The surface we are looking at is a short, exposed strand with loops and pieces of helix around it, where hydrophobic side chains sit among a few aspartates. It belongs to a bacterial DUF2442 domain-containing protein, and the binder covering it is a nanobody. Every structure and effect I describe comes from computational prediction, and real binding may differ.

Here is the target: MPDVTGVECLENHRLALTFEDGARRELDVTELVPFDGVFAPLRNQDYFRSVRVNSDIGTIVWPNGADFCPDVLYERSRPMGAAHAQTAGGAAARP

And here is the starting nanobody: QVQLQESGGGLVQAGGSLRLSCAASERLSSINAVGWFRQGPGKEREFAAAIFPVVGLNYYADSVKGRFTISRDNDKNTVYLQMNSLKPDDTAVYYCAAEREDTIGDLPDPDAYAYWGQGTQVTVSS

Co-folded model of the target and the binder:
């Protein structure tokens, strides 16, 4: 699985992810994270937008220490648009 | 009902690395959360890191974030704790713990976990 090299916040709790192979994919964080307990700060949009890439492990991280296993970011995200699907080839569209 | 077995502990010099393993007796898909806790000499047991293995979501204590990385291999029913830049203060018995029920409100609380391993000793010498 390719590492994440870039992250951009979209509307609400969605992210655009750039991977080392050039793929651009989107992820809806609400589908993965219950915004409760130690993850409750993520419900706040200003806090959610504090996400950064951790290039040492190829994932994204928030200041409170929340991160994802890198494989999940690629597997659970979706290609962005038709141009993105073309550049990613068929592999990203397979189940 | 869930049995956990830690391995990978040992003696390492400060600045070194170790990887701990926690093998579960069940599929990780049946487990809501796995946590690593540690108890140093004369100290209280403290939270180090936790993972929700199905969604691959992780959380770390302030004392270890940036140095420790939790991960899992669903095919091997195993959770890992990669510990880098080890310090003498990291010396402890490390315990793996698991919970089948929702723990989101109490993820760092050892009382939220029903199943515990026997622990593995990590000793960091200066």
């Amino acid at each position: 699985m390719p590492d994440v090299t870039g992250v951009e916040c979209l509307e609400n709790h969605r992210l655009a992810l750039t991977f080392e192979d050039g793929a651009r994919r989107e992820l809806d964080v609400t589908e993965l994270v219950p915004f409760d307990g130690v993850f409750a700060p993520l419900r706040n949009q200003d806090y959610f937008r504090s996400v950064r890439v951790n290039s040492d492990i190829g994932t994204i991280v928030w200041p409170n220490g929340a991160d994802f296993c890198p494989d999940v970011l690629y597997e659970r995200s979706r290609p962005m648009g038709a141009a993105h699907a073309q550049t990613a080839g068929g592999a990203a569209a397979r189940p | 009902q869930v049995q956990l077995q830690e391995s990978g502990g040992g003696l390492v010099q400060a600045g070194g690395s170790l990887r701990l393993s926690c093998a579960a007796s069940e599929r990780l898909s049946s487990i809501n959360a796995v946590g690593w806790f540690r108890q140093g000499p004369g100290k209280e047991r403290e939270f180090a890191a936790a993972i929700f293995p199905v969604v691959g979501l992780n959380y770390y204590a302030d004392s270890v974030k940036g140095r420790f990385t939790i991960s899992r291999d669903n095919d091997k029913n195993t959770v890992y704790l990669q510990m880098n830049s080890l310090k003498p203060d990291d010396t402890a018995v490390y315990y793996c713990a698991a919970e089948r029920e929702d723990t989101i409100g109490d993820l760092p609380d050892p009382d939220a976990y029903a199943y515990w391993g026997q622990g593995t000793q990590v000793t960091v010498s200066s």

Numbering runs sequentially along each chain, with no antibody scheme. At the start, the binder's CDR2 lies along the target's strand near D67 and C69, while CDR3 meets the target's stretch from P34 to F39. A script picks the edits, always in the binder, and each step is compared with the baseline, the best design so far.

We begin with L57K, which scores far below the baseline. The binder's L57, in CDR2, nestles among the target's V33, F39 and F68. With lysine there, the model cannot place the binder reliably, probably because a charged group is costly to bury among such greasy neighbours.

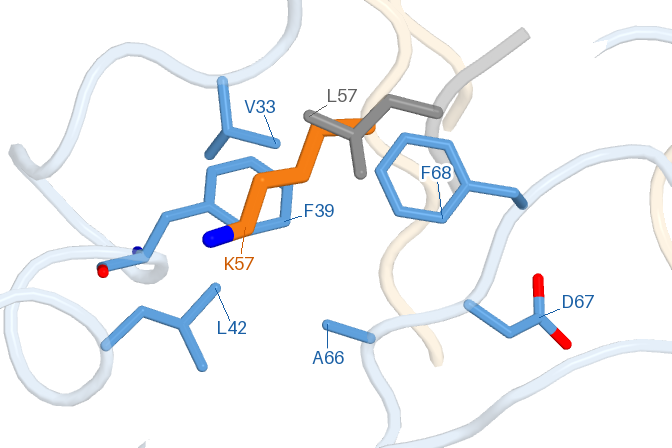
L57K laid onto the earlier pose near the target's V33, F39 and F68, with the old side chain gray, the new one orange and target residues blue. The close-ups each come from a single predicted structure, whose polar contacts are dashed; the discussion ignores those that don't recur across predictions.

Next, I51P+G105L is predicted to be severely damaging. The binder's I51, in CDR2, only grazes the target's C69, and G105, in CDR3, only brushes the target's G37, yet the variant has no dependable binding mode. Proline may distort the backbone, or leucine may crowd the target's loop; we cannot separate the two.

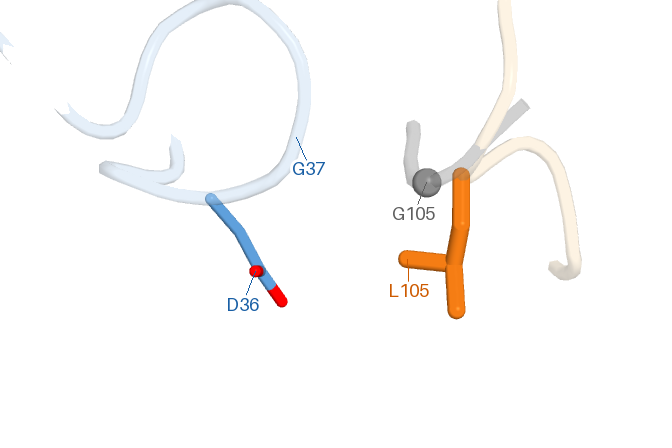
G105L laid onto the earlier pose, beside the target's D36 and G37.

P108G is greatly inferior by the score. This CDR3 proline rests against the target's V38, and with glycine the placement of the binder becomes uncertain. The ring plausibly provides both a nonpolar contact and stiffness for the loop.

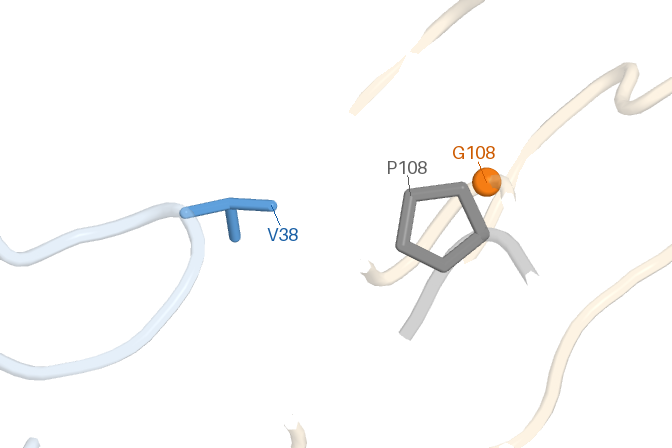
P108G shown with the target's V38.

Now I104G, which is predicted to be advantageous. The CDR3 isoleucine lies against the target's P34, D36 and F39, whereas glycine only skims P34 and D36. But other contacts appear: the binder's F52 reaches the target's P34, its V55 reaches L32, and the backbone of its G105 hydrogen-bonds to D36. My inference is that removing bulk lets both loops settle against the target. This becomes the baseline.

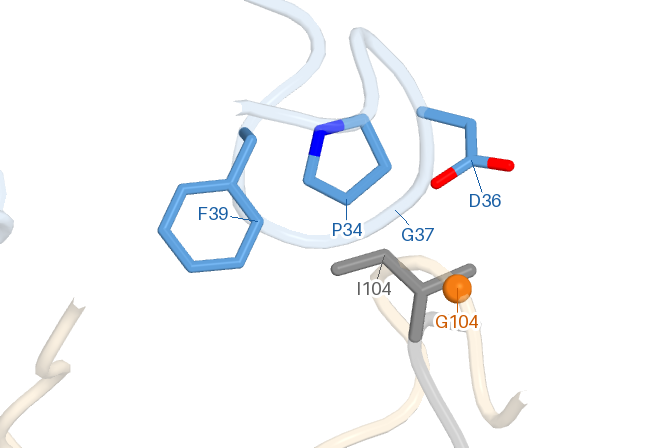
I104G among the target's P34, D36, G37 and F39.

The following step, L57V+G104I, scores far below that baseline. It restores the isoleucine and shortens the leucine that meets the target's V33, F39 and F68, and no trustworthy complex emerges. This variant is just the starting design with L57V, and the start does have a defined interface, so valine itself seems to be a problem, perhaps through lack of reach.

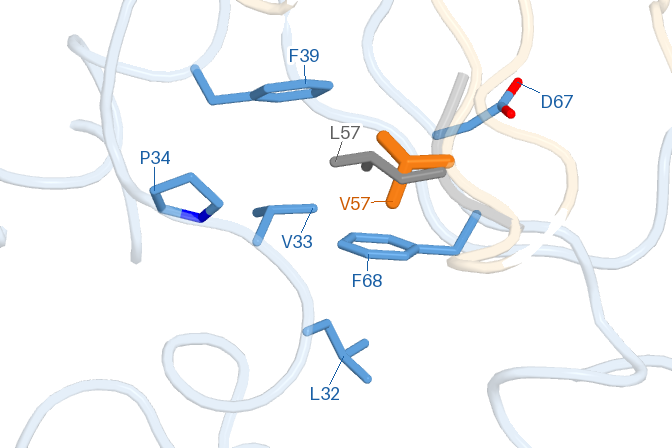
L57V with the target's V33, F39 and F68.

G105D is predicted to be strongly damaging here. The backbone of the binder's G105 hydrogen-bonds to the target's D36 and to the backbone of V38. With aspartate, the model finds no convincing arrangement. A new side chain may disturb that close approach in this version of the binder, and it also brings negative charge toward D36.

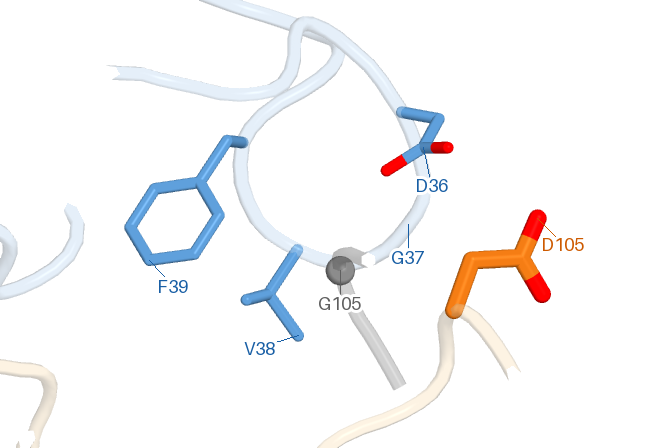
G105D laid onto the earlier pose, next to the target's D36, G37, V38 and F39.

With V55R+D109E, the design is superior by the score. In CDR2, arginine keeps the valine's contact with the target's L32, as its long aliphatic stem allows, and the binder's I51 now leans on the target's C69. Position 109, in CDR3, has no lasting target contact with either acid. Neither edit can claim the gain alone, and both join I104G in the baseline.

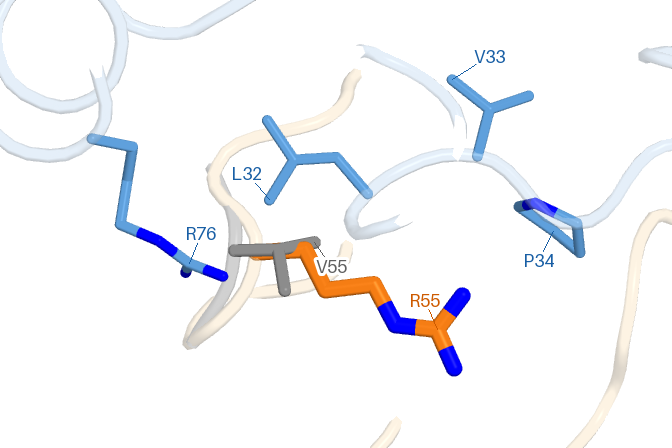
V55R near the target's L32, V33, P34 and R76.

Then comes Y59I, greatly inferior by the score. The binder's Y59, in CDR2, spreads across the target's V38, F39, N64 and G65, and isoleucine leaves the docking unresolved. Being hydrophobic is apparently not enough; the broad, flat ring seems to matter.

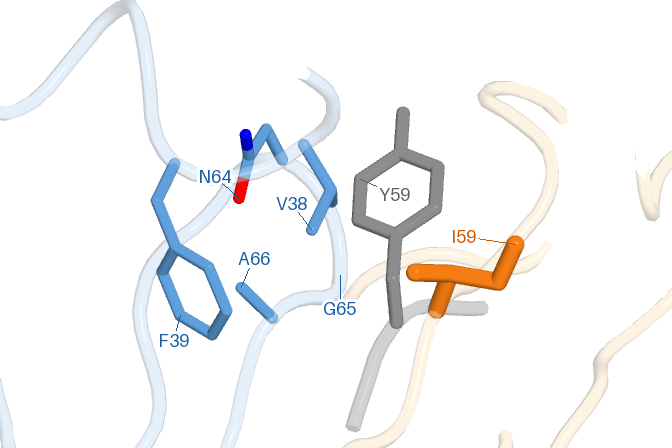
Y59I with the target's V38, F39, N64, G65 and A66.

N58T+P108S also scores far below the baseline. The binder's N58, in CDR2, pairs backbone to backbone with the target's D67, lies against it and adds a further hydrogen bond. P108 supplies the contact with the target's V38. The variant cannot be positioned with confidence, and since losing the proline was costly before, we cannot tell how much threonine contributes.

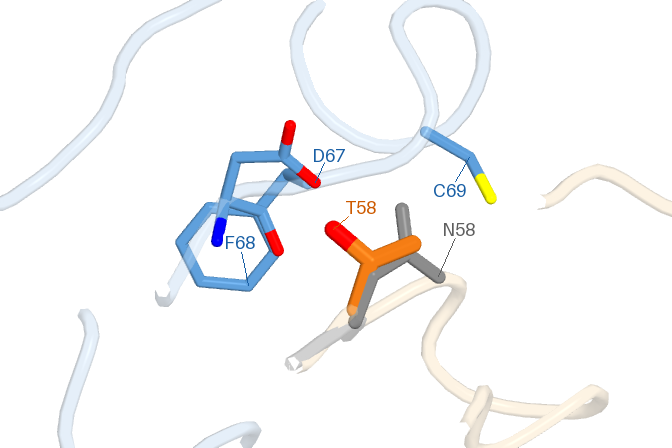
N58T laid onto the earlier pose, alongside the target's D67, F68 and C69.

G105D returns, now on the baseline carrying R55 and E109, and is inferior by the score. This time we have a complex to inspect. Aspartate presses against the target's D36 and G37, replacing the glycine's backbone hydrogen bonds to D36 and V38. The binder's I51 also leaves the target's C69, and its R55 leaves L32, suggesting that a change in CDR3 can shift CDR2.

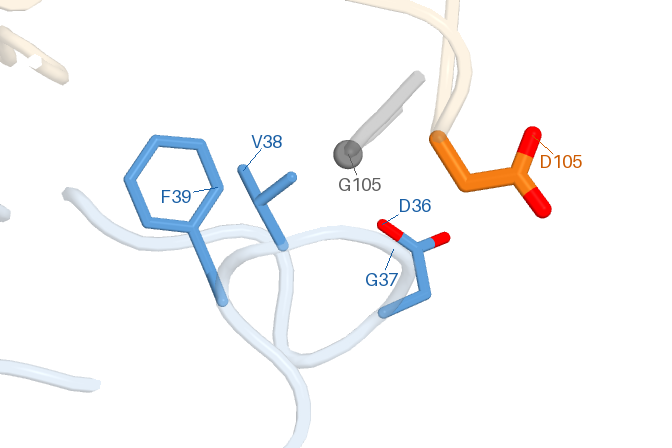
G105D beside the target's D36, G37, V38 and F39.

G56V+Y59K is predicted to be heavily damaging. The binder's G56, in CDR2, hydrogen-bonds through its backbone to that of the target's C69, and Y59 covers the target's V38 and F39. No reliable complex remains. Valine could obstruct the backbone pairing, and lysine replaces an aromatic ring with a flexible, charged chain, so either could be responsible.

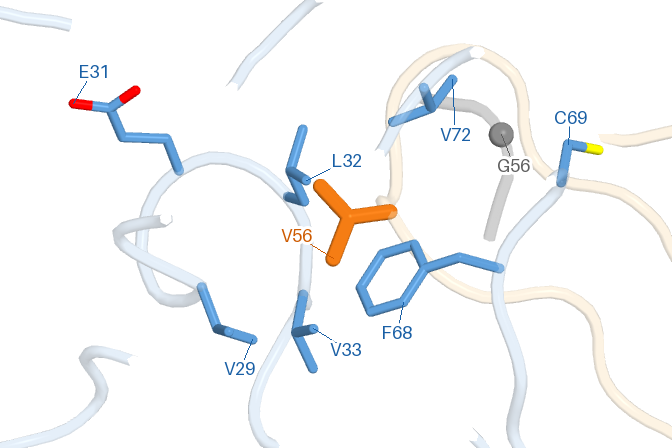
G56V laid onto the earlier pose, near the target's L32, V33, F68 and C69.

We meet L57V+G104I again on the present baseline, and it scores far below it, although the binder does find a position. Valine still touches the target's F39 and F68 but misses V33, which supports the idea that it is too short. Isoleucine recovers its contacts with the target's P34, D36 and F39. Meanwhile the binder's I51, F52 and R55 lose their packing against the target's C69, P34 and L32 respectively, though R55 gains a hydrogen bond to the L32 backbone. Both edits may share the cost.

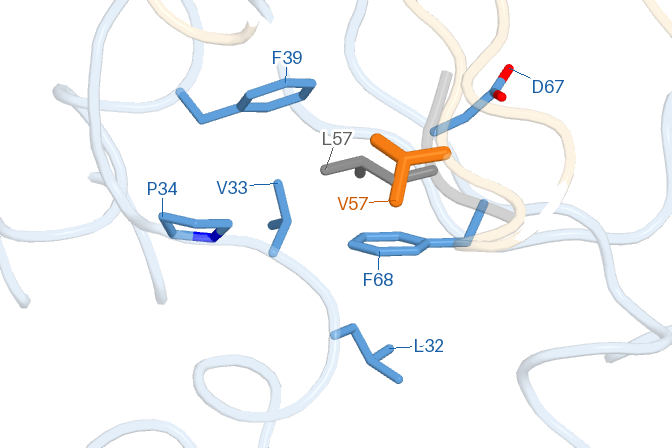
L57V with the target's V33, F39, F68 and nearby residues.

D111E is predicted to be tolerated, scoring about level with the baseline. Neither acid at this CDR3 position makes a persistent target contact, and the charge is unchanged. The binder's I51 slips off the target's C69 without evident cost. We keep the existing baseline.

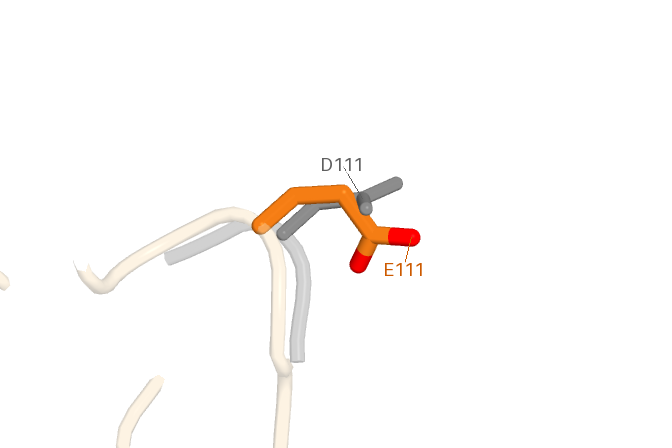
D111E, with no target residue close enough to be drawn.

Now E99H+G105D, which scores above the baseline. Position 99, in CDR3, has no steady target contact before or after. The binder's D105 gives up the glycine's backbone bonds, hydrogen-bonds to the backbone of the target's G37, and sits against D36 despite their like charges. The binder's T103 gains a hydrogen bond to the target's D36. Its R55 gains one to the L32 backbone and also contacts P34, which the binder's F52 leaves.

Notice that G105D alone scores below this same baseline, so E99H makes the difference when aspartate is present. The contacts do not show how; removing a negative charge might ease repulsion or reshape the loop. We have not seen E99H alone, and both edits are carried forward.

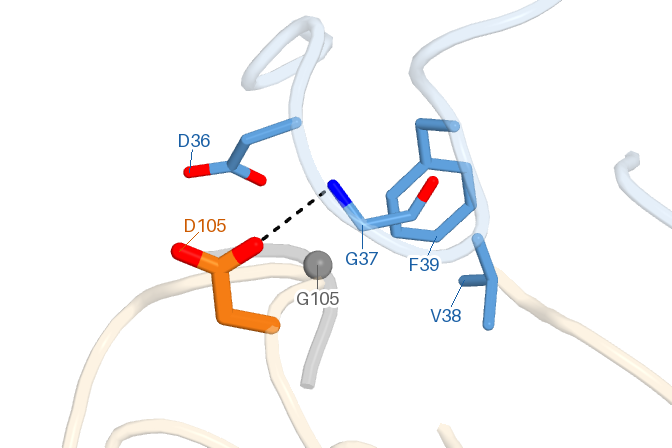
G105D shown against the target's D36, G37, V38 and F39.

L57Y is greatly inferior by the score. Leucine is still seated among the target's V33, F39 and F68, and tyrosine yields no credible placement. The pocket probably has little room for a large ring with a polar tip.

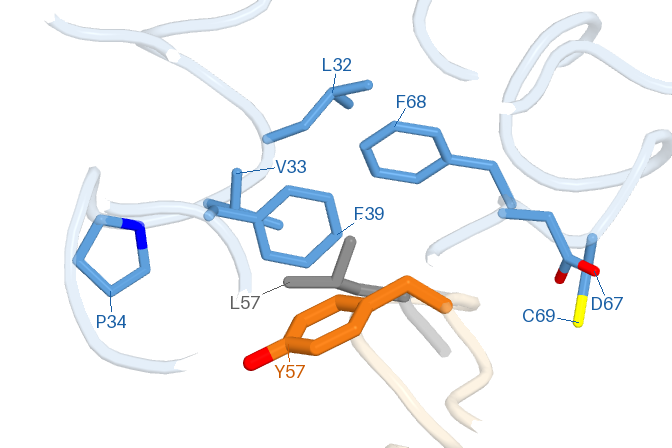
L57Y near the target's V33, F39, F68 and C69.

For G56V+L57D, the prediction is again severe damage. The edits affect both the backbone pairing with the target's C69 and the packing against its V33, F39 and F68, and the complex becomes ill-defined. Putting a carboxylate into that nonpolar pocket could be reason enough.

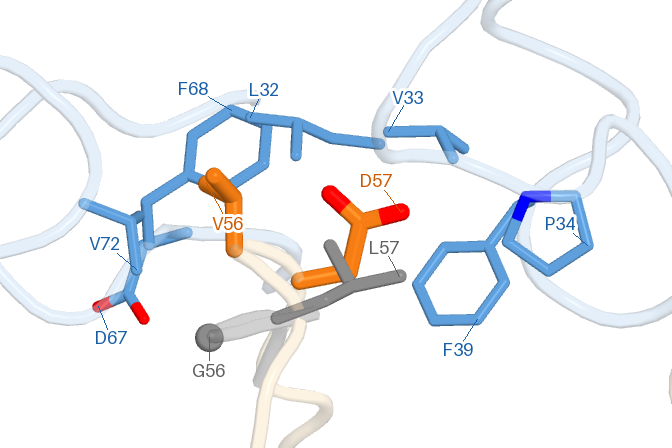
G56V+L57D laid onto the earlier pose, with the target's V33, F39, D67 and F68.

G56K+L57F scores far below the baseline, and the model cannot settle on a binding mode. Lysine adds bulk where glycine approaches the target's C69. Phenylalanine preserves the hydrophobic character facing the target's V33, F39 and F68, but may be the wrong shape. Their effects are entangled.

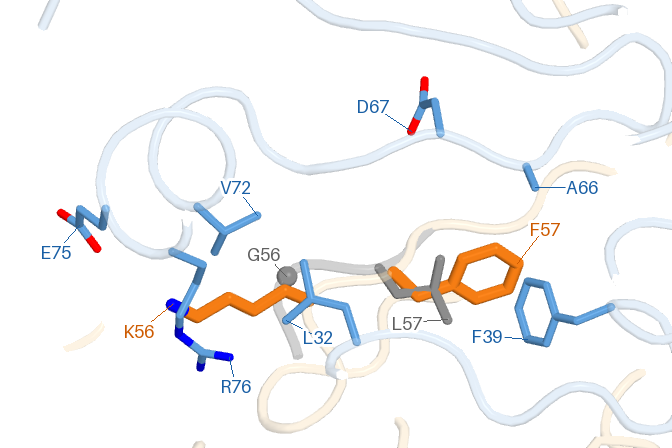
G56K+L57F laid onto the earlier pose, near the target's L32, F39, D67 and V72.

L57F+D105R is predicted to be strongly damaging. The binder loses the leucine in the target's pocket and the aspartate that bonds to the target's G37, and its position is left in doubt. Arginine might look like a natural partner for the target's D36, but any benefit is invisible alongside phenylalanine, and its size may bring problems of its own.

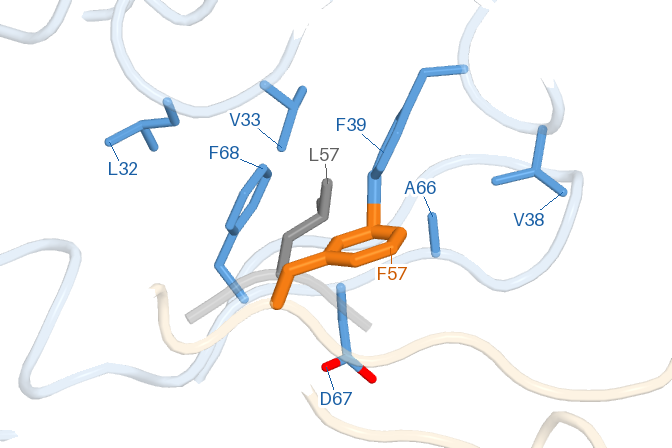
L57F among the target's V33, V38, F39 and F68.

The best design overall is therefore the one carrying V55R+E99H+I104G+G105D+D109E. It scores far above the start, and its interface is predicted with confidence.

Its sequence is: QVQLQESGGGLVQAGGSLRLSCAASERLSSINAVGWFRQGPGKEREFAAAIFPVRGLNYYADSVKGRFTISRDNDKNTVYLQMNSLKPDDTAVYYCAAHREDTGDDLPEPDAYAYWGQGTQVTVSS

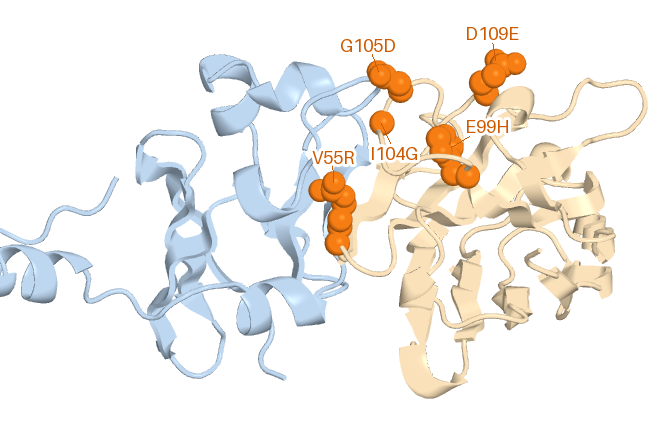
The whole final complex, with the target pale blue, the binder pale orange and side chains that differ from the start as orange spheres.

So what does this target want? The predictions favor a CDR2 that pairs with its strand, with the binder's G56, N58 and Y60 bonding to the target's backbone at C69, D67 and G65. They favor leucine at binder position 57, against the target's V33, F39 and F68: every variant with a shorter, aromatic or charged residue there scores far lower. They favor tyrosine at 59 and proline at 108, both meeting the target's V38. Glycine at 56 and asparagine at 58 are sensible to keep, though neither is changed in isolation. Around this core, the best design has R55 against the target's L32 and P34, and a framework salt bridge from R72 to the target's D71, which no step tests.

In CDR3, the predictions favor glycine over isoleucine at 104, where the final backbone bonds to the target's D36 and V38. Position 105 depends on context, with aspartate favored only in the company of H99. What they argue against is charge or a change of shape in the hydrophobic pocket, loss of the tyrosine or proline ring, and bulk at 104, where the binder's backbone comes close to the target.